A surface crowded with charged side chains is difficult to bind, because each charge that an antibody covers gives up water and needs a polar partner in return. This site on a DUF6883 domain-containing protein from Sphingomonas posed that problem: its helices and loops were rich in aspartate and glutamate, mixed with arginines and only small nonpolar patches.

Target sequence: MARLSGGRLISEAKVTDYLLNPAHAVGRSKAAFFERFGFSVDRPVELLEALLAHPEANAVVDVAESAYGIKSVVQCRLDTPDGRNPCVRSVWFLETGSRLQRLVTAYPFQGG

Starting antibody Fv: VH: QVQLQQSGPELVRPGASVKMSCKASGYTSLFGGMHWVKQRPGQALEWIGMIIIYNGTATLNQKFRGKATLNVDKSSNTAYMQLSSLTSEDSAVYYCARPYGYNEYWGQGTTLTVSS VL: DIQMTQSPASLSASVGETVTITCRASENIGKLLTWYQQKQGKSPQLLVYNANKLAEGVPSRFSGSGSGTQFSLKINSLQPEDFGGYFCQHRKGSLYTFGGGTKLEVK

Here is the predicted structure of the unmutated complex.
Amino acid sequence: MARLSGGRLISEAKVTDYLLNPAHAVGRSKAAFFERFGFSVDRPVELLEALLAHPEANAVVDVAESAYGIKSVVQCRLDTPDGRNPCVRSVWFLETGSRLQRLVTAYPFQGG
Amino acid sequence: QVQLQQSGPELVRPGASVKMSCKASGYTSLFGGMHWVKQRPGQALEWIGMIIIYNGTATLNQKFRGKATLNVDKSSNTAYMQLSSLTSEDSAVYYCARPYGYNEYWGQGTTLTVSS
Amino acid sequence: DIQMTQSPASLSASVGETVTITCRASENIGKLLTWYQQKQGKSPQLLVYNANKLAEGVPSRFSGSGSGTQFSLKINSLQPEDFGGYFCQHRKGSLYTFGGGTKLEVK
Repeated sequence: MARLSGGRLISEAKVTDYLLNPAHAVGRSKAAFFERFGFSVDRPVELLEALLAHPEANAVVDVAESAYGIKSVVQCRLDTPDGRNPCVRSVWFLETGSRLQRLVTAYPFQGG
Repeated sequence: QVQLQQSGPELVRPGASVKMSCKASGYTSLFGGMHWVKQRPGQALEWIGMIIIYNGTATLNQKFRGKATLNVDKSSNTAYMQLSSLTSEDSAVYYCARPYGYNEYWGQGTTLTVSS
Repeated sequence: DIQMTQSPASLSASVGETVTITCRASENIGKLLTWYQQKQGKSPQLLVYNANKLAEGVPSRFSGSGSGTQFSLKINSLQPEDFGGYFCQHRKGSLYTFGGGTKLEVK
């Protein structure tokens, strides 16, 4: 089972403005999901740390390559504050020439 | 390291308003929330509410609606709480607190005395 | 609002004893419970977050347990510095409620 390689980067804006932002047009269903499992925008470090750790405990299940970089999908269990630890996919992008994986998005996955 | 420094003690008359501050220093992230907590002498901690620093959205315990108003000034990294229509029931120590992963930062407290 | 019932309100114990403090939530809060210590004249300090995770620098003689509606803080082999106030708080949703507190006093 392959693990995501290299260093990892999550922008604080990705967490606060998107993944935990209930007013975000695209991300609000993700914010509702993460909030249901005990994450909150007043405590953004908890989600940031959980997502940084997600590739350490879980395997890469999909890879897409392009001229611009490599997109990798990590699945499944995410440690959550309420302890239910649902299956989540985190999506990471390694830009060509970069040594850092950047979080693109994260979302619930059923089927694990 | 974040340190929270609160404004000094206040002695005020009933019916007045007071505004107290909580200034964060050290690491200056604008993410997360600032919480406010009341404690009367020898009493339990009572959660007043929180304000999300980057957008100023406040959530109050219903008990404090109409009593407390929360604000934040991002440029000075300072949160404010105003208490209005003061009575002797408002005499307490007021804390600000900021959750942070494996730990939390708490201010030293601001003592409010409401006395005629 | 979620109500937190903390017990006992006060507790006397000797150095070296083991004590347990409990909190009950009026509805299921998962593991979204926090424990605080407050020494006399000081600000509260975080002891345990997410029911059973020790905050940085907290001695291993402290432990938290529980989920759902029933939670406990256990202090093994009490030390002189452990006497003081203890509070639980839930963190489910957008409103956070403290328990009534426990005074831990030297016998």

All structures and binding outcomes described here were computed, and none was measured. Antibody residues are marked HC or LC for the heavy or light chain and numbered sequentially along each, while unmarked residues belong to the target.

In the starting model, HC Gly33, HC His35 and LC Tyr96 hydrogen-bonded to the target's Asp42. HC Phe31 rested on the helix bearing Glu12, Ala13 and Thr16, while LC Lys31 and LC Leu32 held the loop around Asp82.

The first mutant combined HC Ala58 to Thr in CDR-H2 with LC Ser94 to Asn in CDR-L3, and was predicted to bind better. The serine had lacked a steady partner, whereas the longer asparagine hydrogen-bonded to Glu35 and Ser40. Elsewhere, HC Glu104 gained a salt bridge with Arg43. HC position 58 made no lasting contact in either form, so the asparagine was the likelier contributor, though it was not tested alone. Both mutations were carried forward.

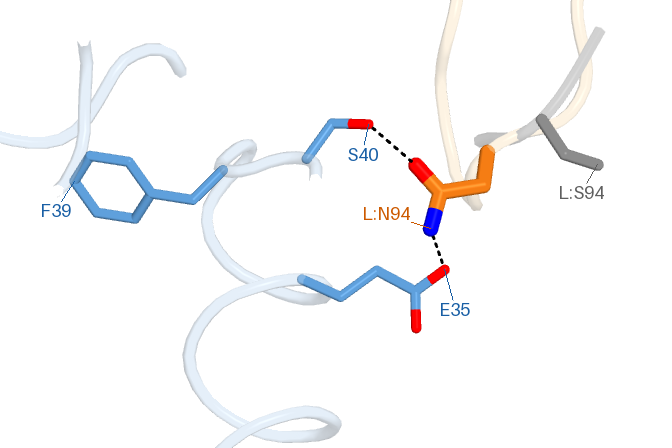
LC Ser94 to Asn is shown with the old side chain in gray, the new one in orange, and target Glu35, Phe39 and Ser40 in blue. Only one of the repeated predictions is pictured each time, with dashes for its possible hydrogen bonds; a bond that most other predictions lack is treated as absent in the text.

With HC Tyr102 to Trp in CDR-H3 and LC Leu32 to Pro in CDR-L1, predicted affinity fell sharply. Tryptophan reached Leu48 but lacked the tyrosine's hydrogen bond to Glu49. Proline only grazed Glu46 and Pro81, where leucine had nestled against Gly38, Pro81 and Asp82. The antibody also shifted and lost the backbone hydrogen bond between HC Gly33 and Asp42. Either mutation could have been responsible, and neither was kept.

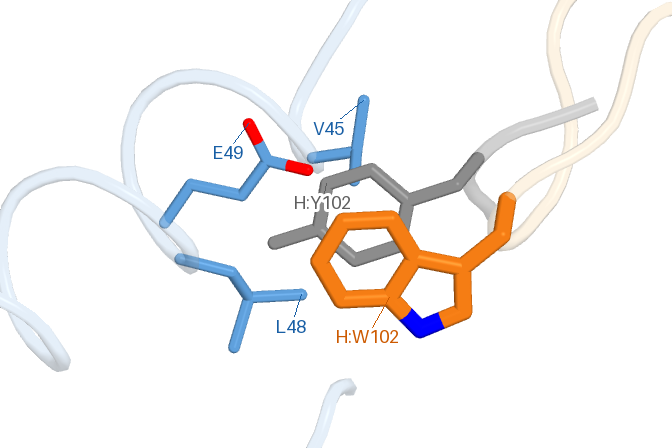
HC Tyr102 to Trp appears beside target Val45, Leu48 and Glu49, with the old binder laid onto the new pose.

LC Asn94 to Lys, made alone, was predicted to bind worse than the best design so far. Lysine formed a salt bridge with Glu35 in place of the hydrogen bonds to Glu35 and Ser40. Pairing charges does not always repay the cost of removing their water, which may explain the result in this background.

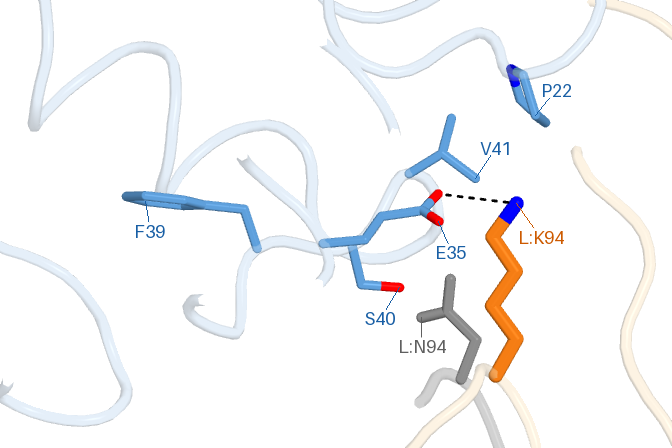
LC Asn94 to Lys is drawn with target Pro22, Glu35, Phe39, Ser40 and Val41.

Pairing HC Gly101 to Ser in CDR-H3 with LC Asn94 to Gly made the modelled interface deteriorate. The new serine merely brushed Val45, as glycine had, while LC position 94 lost its bonds to Glu35 and Ser40. That loss or a less flexible CDR-H3 could have been the cause, and the pair was dropped.

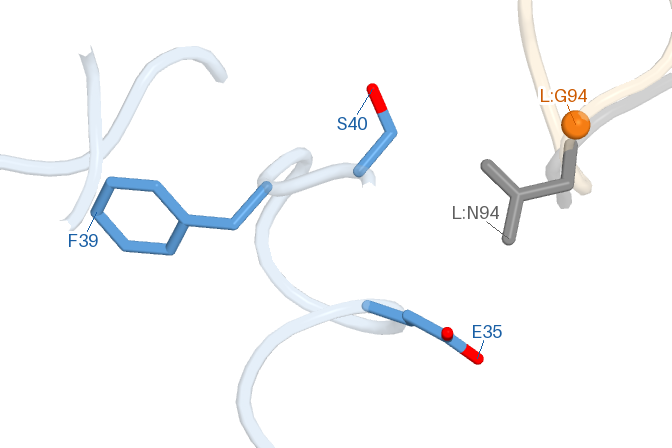
LC Asn94 to Gly is seen near target Glu35, Phe39 and Ser40.

The next mutant changed LC Gly30 to Tyr in CDR-L1, and predicted affinity rose. Glycine had scarcely reached Asp82, but tyrosine lay against both Asp82 and Arg84 and hydrogen-bonded to the arginine. Neighbouring LC Lys31 also regained its backbone hydrogen bond with Asp82. A broad ring with a polar tip probably suited this charged loop by covering it while still offering a bonding partner. This became the best design so far.

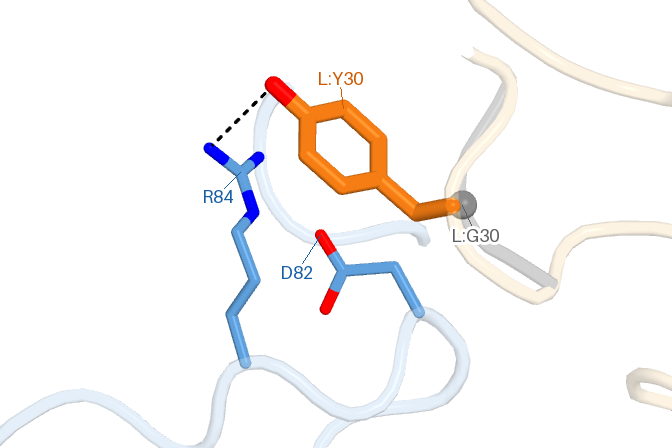
LC Gly30 to Tyr is shown with target Asp82 and Arg84.

HC Tyr102 to Phe left predicted affinity about the same. The tyrosine had leaned on Glu49 in this background, and phenylalanine touched both Glu46 and Glu49. The hydroxyl therefore seemed dispensable, but the mutant was not adopted.

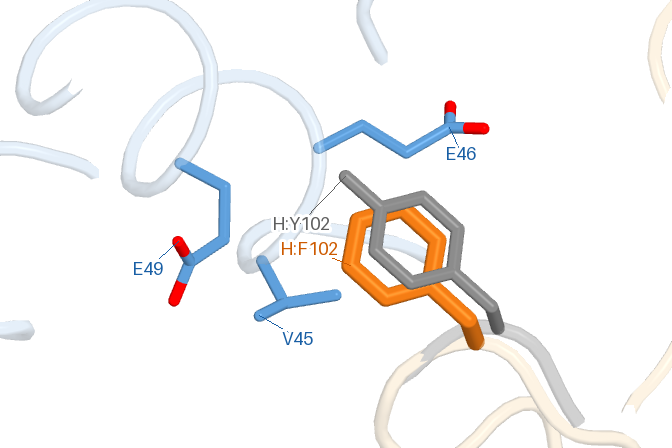
HC Tyr102 to Phe appears with target Val45, Glu46 and Glu49.

LC Ile29 to Val in CDR-L1, together with LC Asn94 to Lys, was predicted to bind about as well as the best design so far, which stayed in place. Neither residue at LC position 29 engaged the target steadily. Lysine again paired with Glu35, but the asparagine it replaced had by now only a faint hold on the target, so there may have been less to lose.

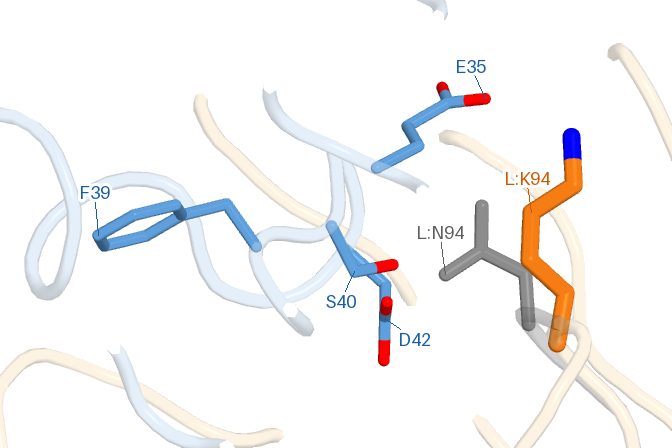
LC Asn94 to Lys is drawn beside target Glu35, Phe39, Ser40 and Asp42.

After the mutation of LC Arg91 to Trp in CDR-L3, the modelled interface deteriorated severely. The arginine had sat close to the like charge of Arg43, but it had also formed a salt bridge with Glu46 and a hydrogen bond to the Gly38 backbone. The tryptophan mutant could not be placed reliably on the target and was discarded. A bulky neutral ring was presumably a poor match for these polar surroundings.

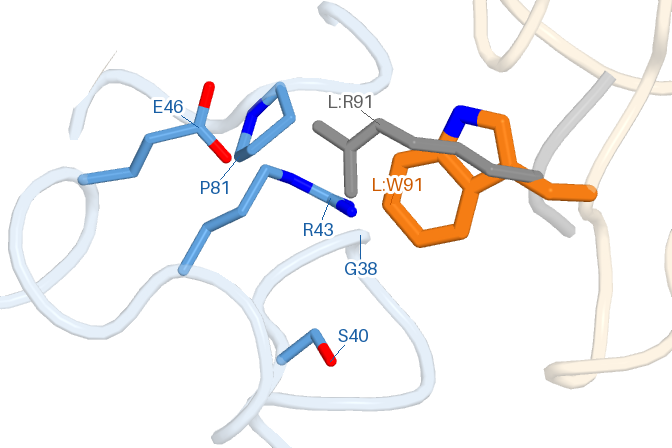
LC Arg91 to Trp is shown among target Gly38, Ser40, Arg43, Glu46 and Pro81.

When HC Tyr102 to Phe and LC Asn94 to Lys were combined, predicted affinity rose. Phenylalanine spread across Val45, Glu46 and Glu49, where tyrosine had met only Glu49, and the lysine had no steady partner in place of the asparagine's faint contacts. HC Ser29 gained a hydrogen bond to Glu12 and HC Phe31 returned to Ala13, although the salt bridges from HC Glu104 and LC Arg91 disappeared. Neither mutation had helped in earlier mutants, and the contacts did not fully explain why the pair did. Both entered the best design so far.

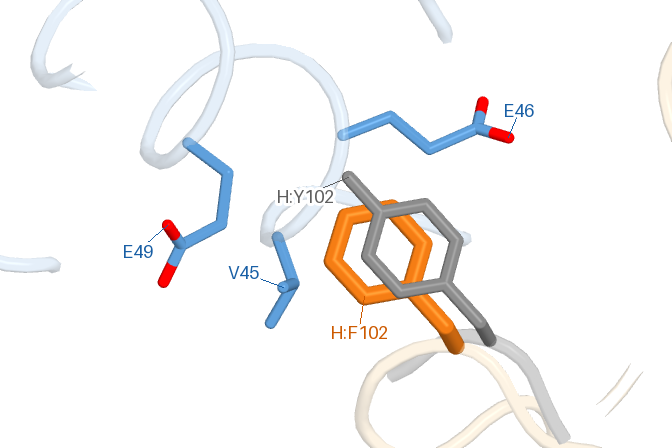
HC Tyr102 to Phe is seen alongside target Val45, Glu46 and Glu49.

Reverting LC Tyr30 to Gly gave a mutant predicted to bind far worse. The packing against Asp82 and Arg84 and the hydrogen bond to Arg84 gave way to a glancing contact with Asp82. This single mutation reinforced the case for the tyrosine, which stayed.

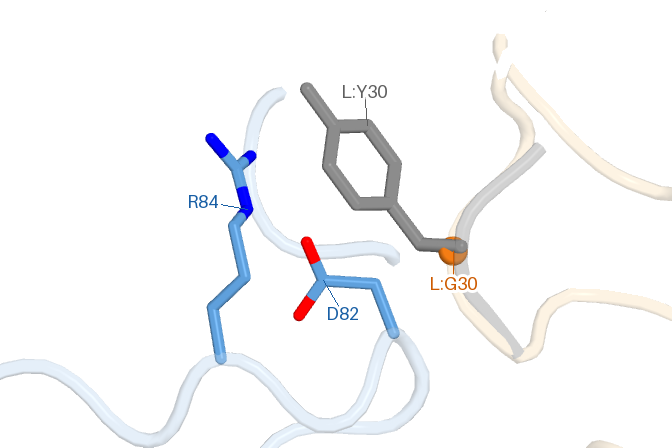
LC Tyr30 to Gly is drawn with target Asp82 and Arg84.

HC Phe102 to Leu plus LC Leu32 to Trp sent predicted affinity steeply down. The original residues had covered the Val45 helix and the patch formed by Gly38, Pro81 and Asp82, respectively. No trustworthy arrangement emerged for the mutant, so its contacts could not be read. Tryptophan may have been too large for the leucine's space, but that effect could not be separated from losing the phenyl ring. Both were set aside.

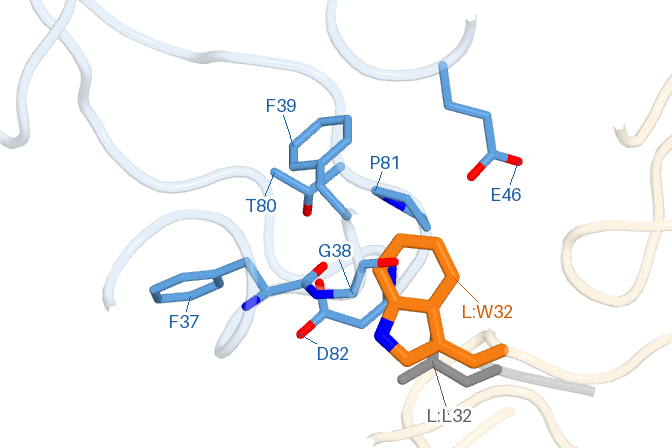
LC Leu32 to Trp is laid onto the earlier design's pose, near target residues including Gly38, Glu46, Pro81 and Asp82.

A mutant carrying HC Gly32 to Arg in CDR-H1 and LC Arg91 to Asn was predicted to bind much worse. The new arginine only skimmed Glu12 and Pro44, little different from glycine's light contact with Val41, Asp42 and Pro44. Asparagine removed the like charge beside Arg43, yet the antibody moved, pulling HC Phe31 off Glu12 and Ala13 and breaking the backbone bond from HC Gly33 to Asp42. CDR-H1 may have lacked room for a long side chain, and the pair was not retained.

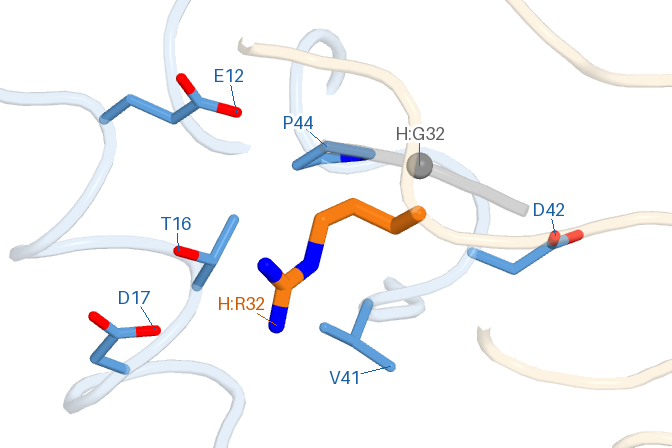
HC Gly32 to Arg appears with target Glu12, Thr16, Asp17, Val41, Asp42 and Pro44.

With HC Gly101 to Ile and LC Lys31 to Thr, the modelled interface deteriorated. Isoleucine settled on Val45 and Glu49, but HC Phe102 lost Val45 and Glu46, suggesting that the neighbours competed for one surface. Threonine hydrogen-bonded to the backbone of Pro81, Asp82 and Gly83, replacing the lysine's packing and backbone pairing with Asp82. New contacts had come at the expense of old ones, and neither mutation went forward.

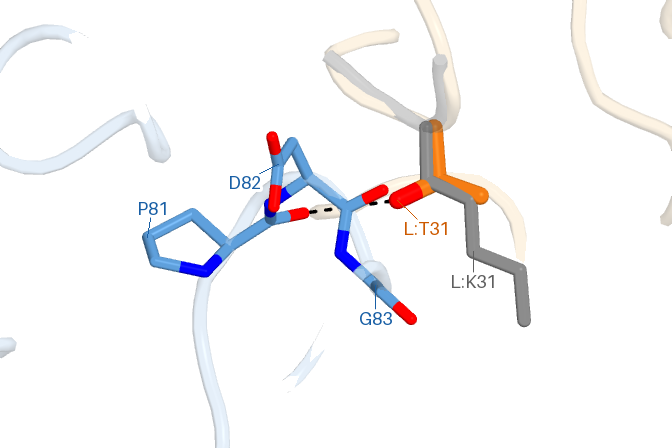
LC Lys31 to Thr is shown beside target Pro81, Asp82 and Gly83.

HC Ser29 to Gly in CDR-H1, made with LC Tyr30 to Leu, produced a large fall in predicted affinity. Glycine gave up the serine's hydrogen bond to Glu12. Leucine still lay against Asp82 and Arg84 but could not hydrogen-bond to the arginine. Nonpolar coverage alone may have been insufficient there, although the two losses were not tested separately. The serine and tyrosine stayed.

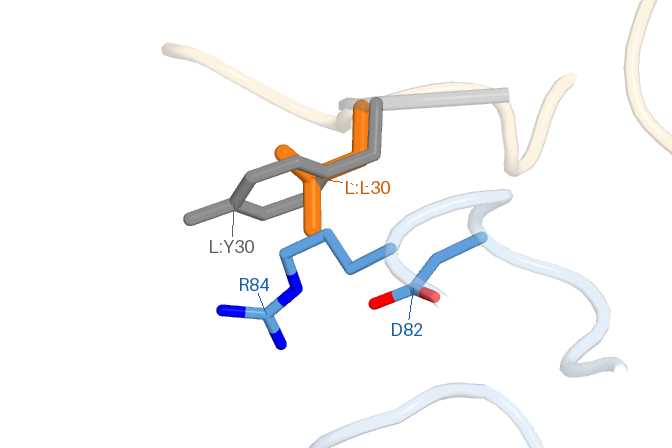
LC Tyr30 to Leu is seen with target Asp82 and Arg84.

Changing HC Tyr54 to Ser in CDR-H2 and HC Asn103 to Gly in CDR-H3 made little difference to predicted affinity. A marginal contact with Asp17 became a marginal one with Thr16, and HC position 103 had no steady partner before or after. Both positions appeared peripheral, and the best design so far was unchanged.

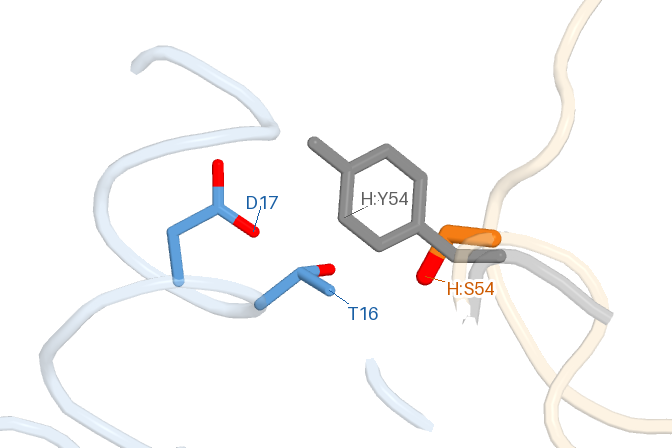
HC Tyr54 to Ser is drawn near target Thr16 and Asp17.

The combination of HC Gly33 to Arg in CDR-H1 and HC Phe102 to Ser was predicted to bind far worse. Arginine formed salt bridges with Glu35 and Asp42 and a hydrogen bond to Ser40, but in a displaced complex where HC Ser29 and HC Phe31 had left Glu12. Serine kept none of the phenylalanine's hold on Val45, Glu46 and Glu49. Attractive local charge pairs apparently could not offset the wider disruption, and the mutant was rejected.

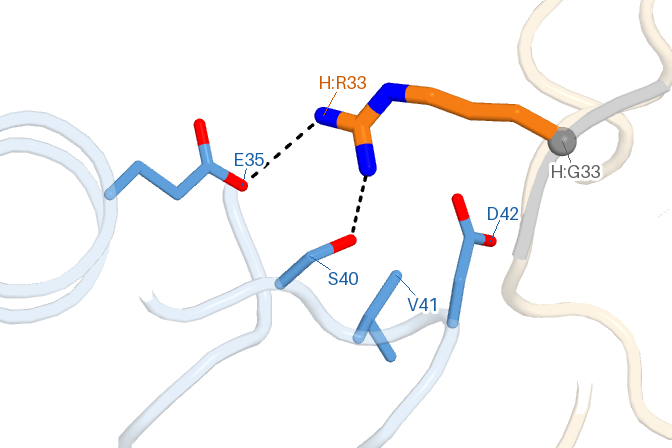
HC Gly33 to Arg appears with target Glu35, Ser40, Val41 and Asp42, with the old binder laid onto the new pose.

On changing HC Gly101 to Ser and LC Lys94 to Ser, predicted affinity fell. LC position 94 had no steady contact either way. HC Ser101 pressed on Val45, which glycine had hardly reached, while HC Phe102 lost Val45 and Glu46 and LC Tyr30 lost its bond to Arg84. This again hinted at crowding within CDR-H3, though the lost positive charge may also have mattered. Neither mutation was kept.

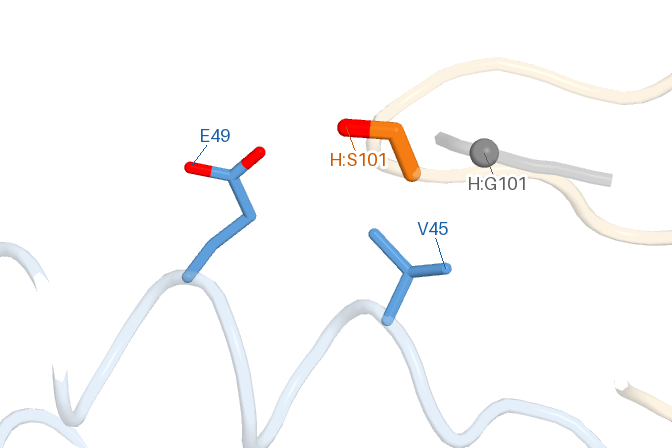
HC Gly101 to Ser is shown next to target Val45 and Glu49.

The best design overall differed from the start by HC Ala58 to Thr, HC Tyr102 to Phe, LC Gly30 to Tyr and LC Ser94 to Lys. It was predicted to bind far better than the starting antibody, with a confidently modelled interface.

Final sequence: VH: QVQLQQSGPELVRPGASVKMSCKASGYTSLFGGMHWVKQRPGQALEWIGMIIIYNGTTTLNQKFRGKATLNVDKSSNTAYMQLSSLTSEDSAVYYCARPYGFNEYWGQGTTLTVSS VL: DIQMTQSPASLSASVGETVTITCRASENIYKLLTWYQQKQGKSPQLLVYNANKLAEGVPSRFSGSGSGTQFSLKINSLQPEDFGGYFCQHRKGKLYTFGGGTKLEVK

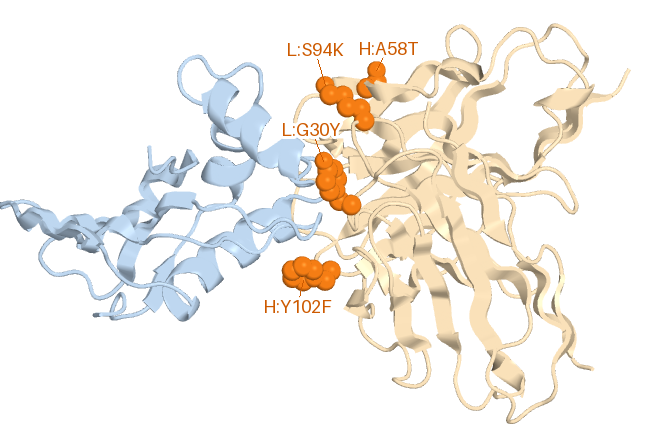
The whole final complex shows the target in pale blue and the binder in pale orange, with side chains that differ from the start as orange spheres.

Taken together, the predictions favored a binder that surrounded Asp42 with hydrogen bonds from HC Gly33, HC His35 and LC Tyr96, backed by packing from HC Met50 and HC Ile52. On the Asp82 loop they favored a hydrogen-bonding aromatic at LC position 30, the clearest single gain, alongside LC Lys31 and LC Leu32. The Val45 helix was best served by a phenyl ring at HC position 102 with glycine before it, and the Glu12 helix was held by HC Ser29 and HC Phe31. Arginine remained preferred at LC position 91 despite the nearby Arg43, while the choice between asparagine and lysine at LC position 94 depended on the rest of the design.

The predictions went against mutants with long side chains at HC position 32 or 33, a replacement for HC Gly101, or proline or tryptophan at LC position 32, although each of these came with a second mutation. On this charged surface, an added salt bridge was no assurance of higher predicted affinity, and every mutant that shifted the antibody's position was predicted to bind far worse.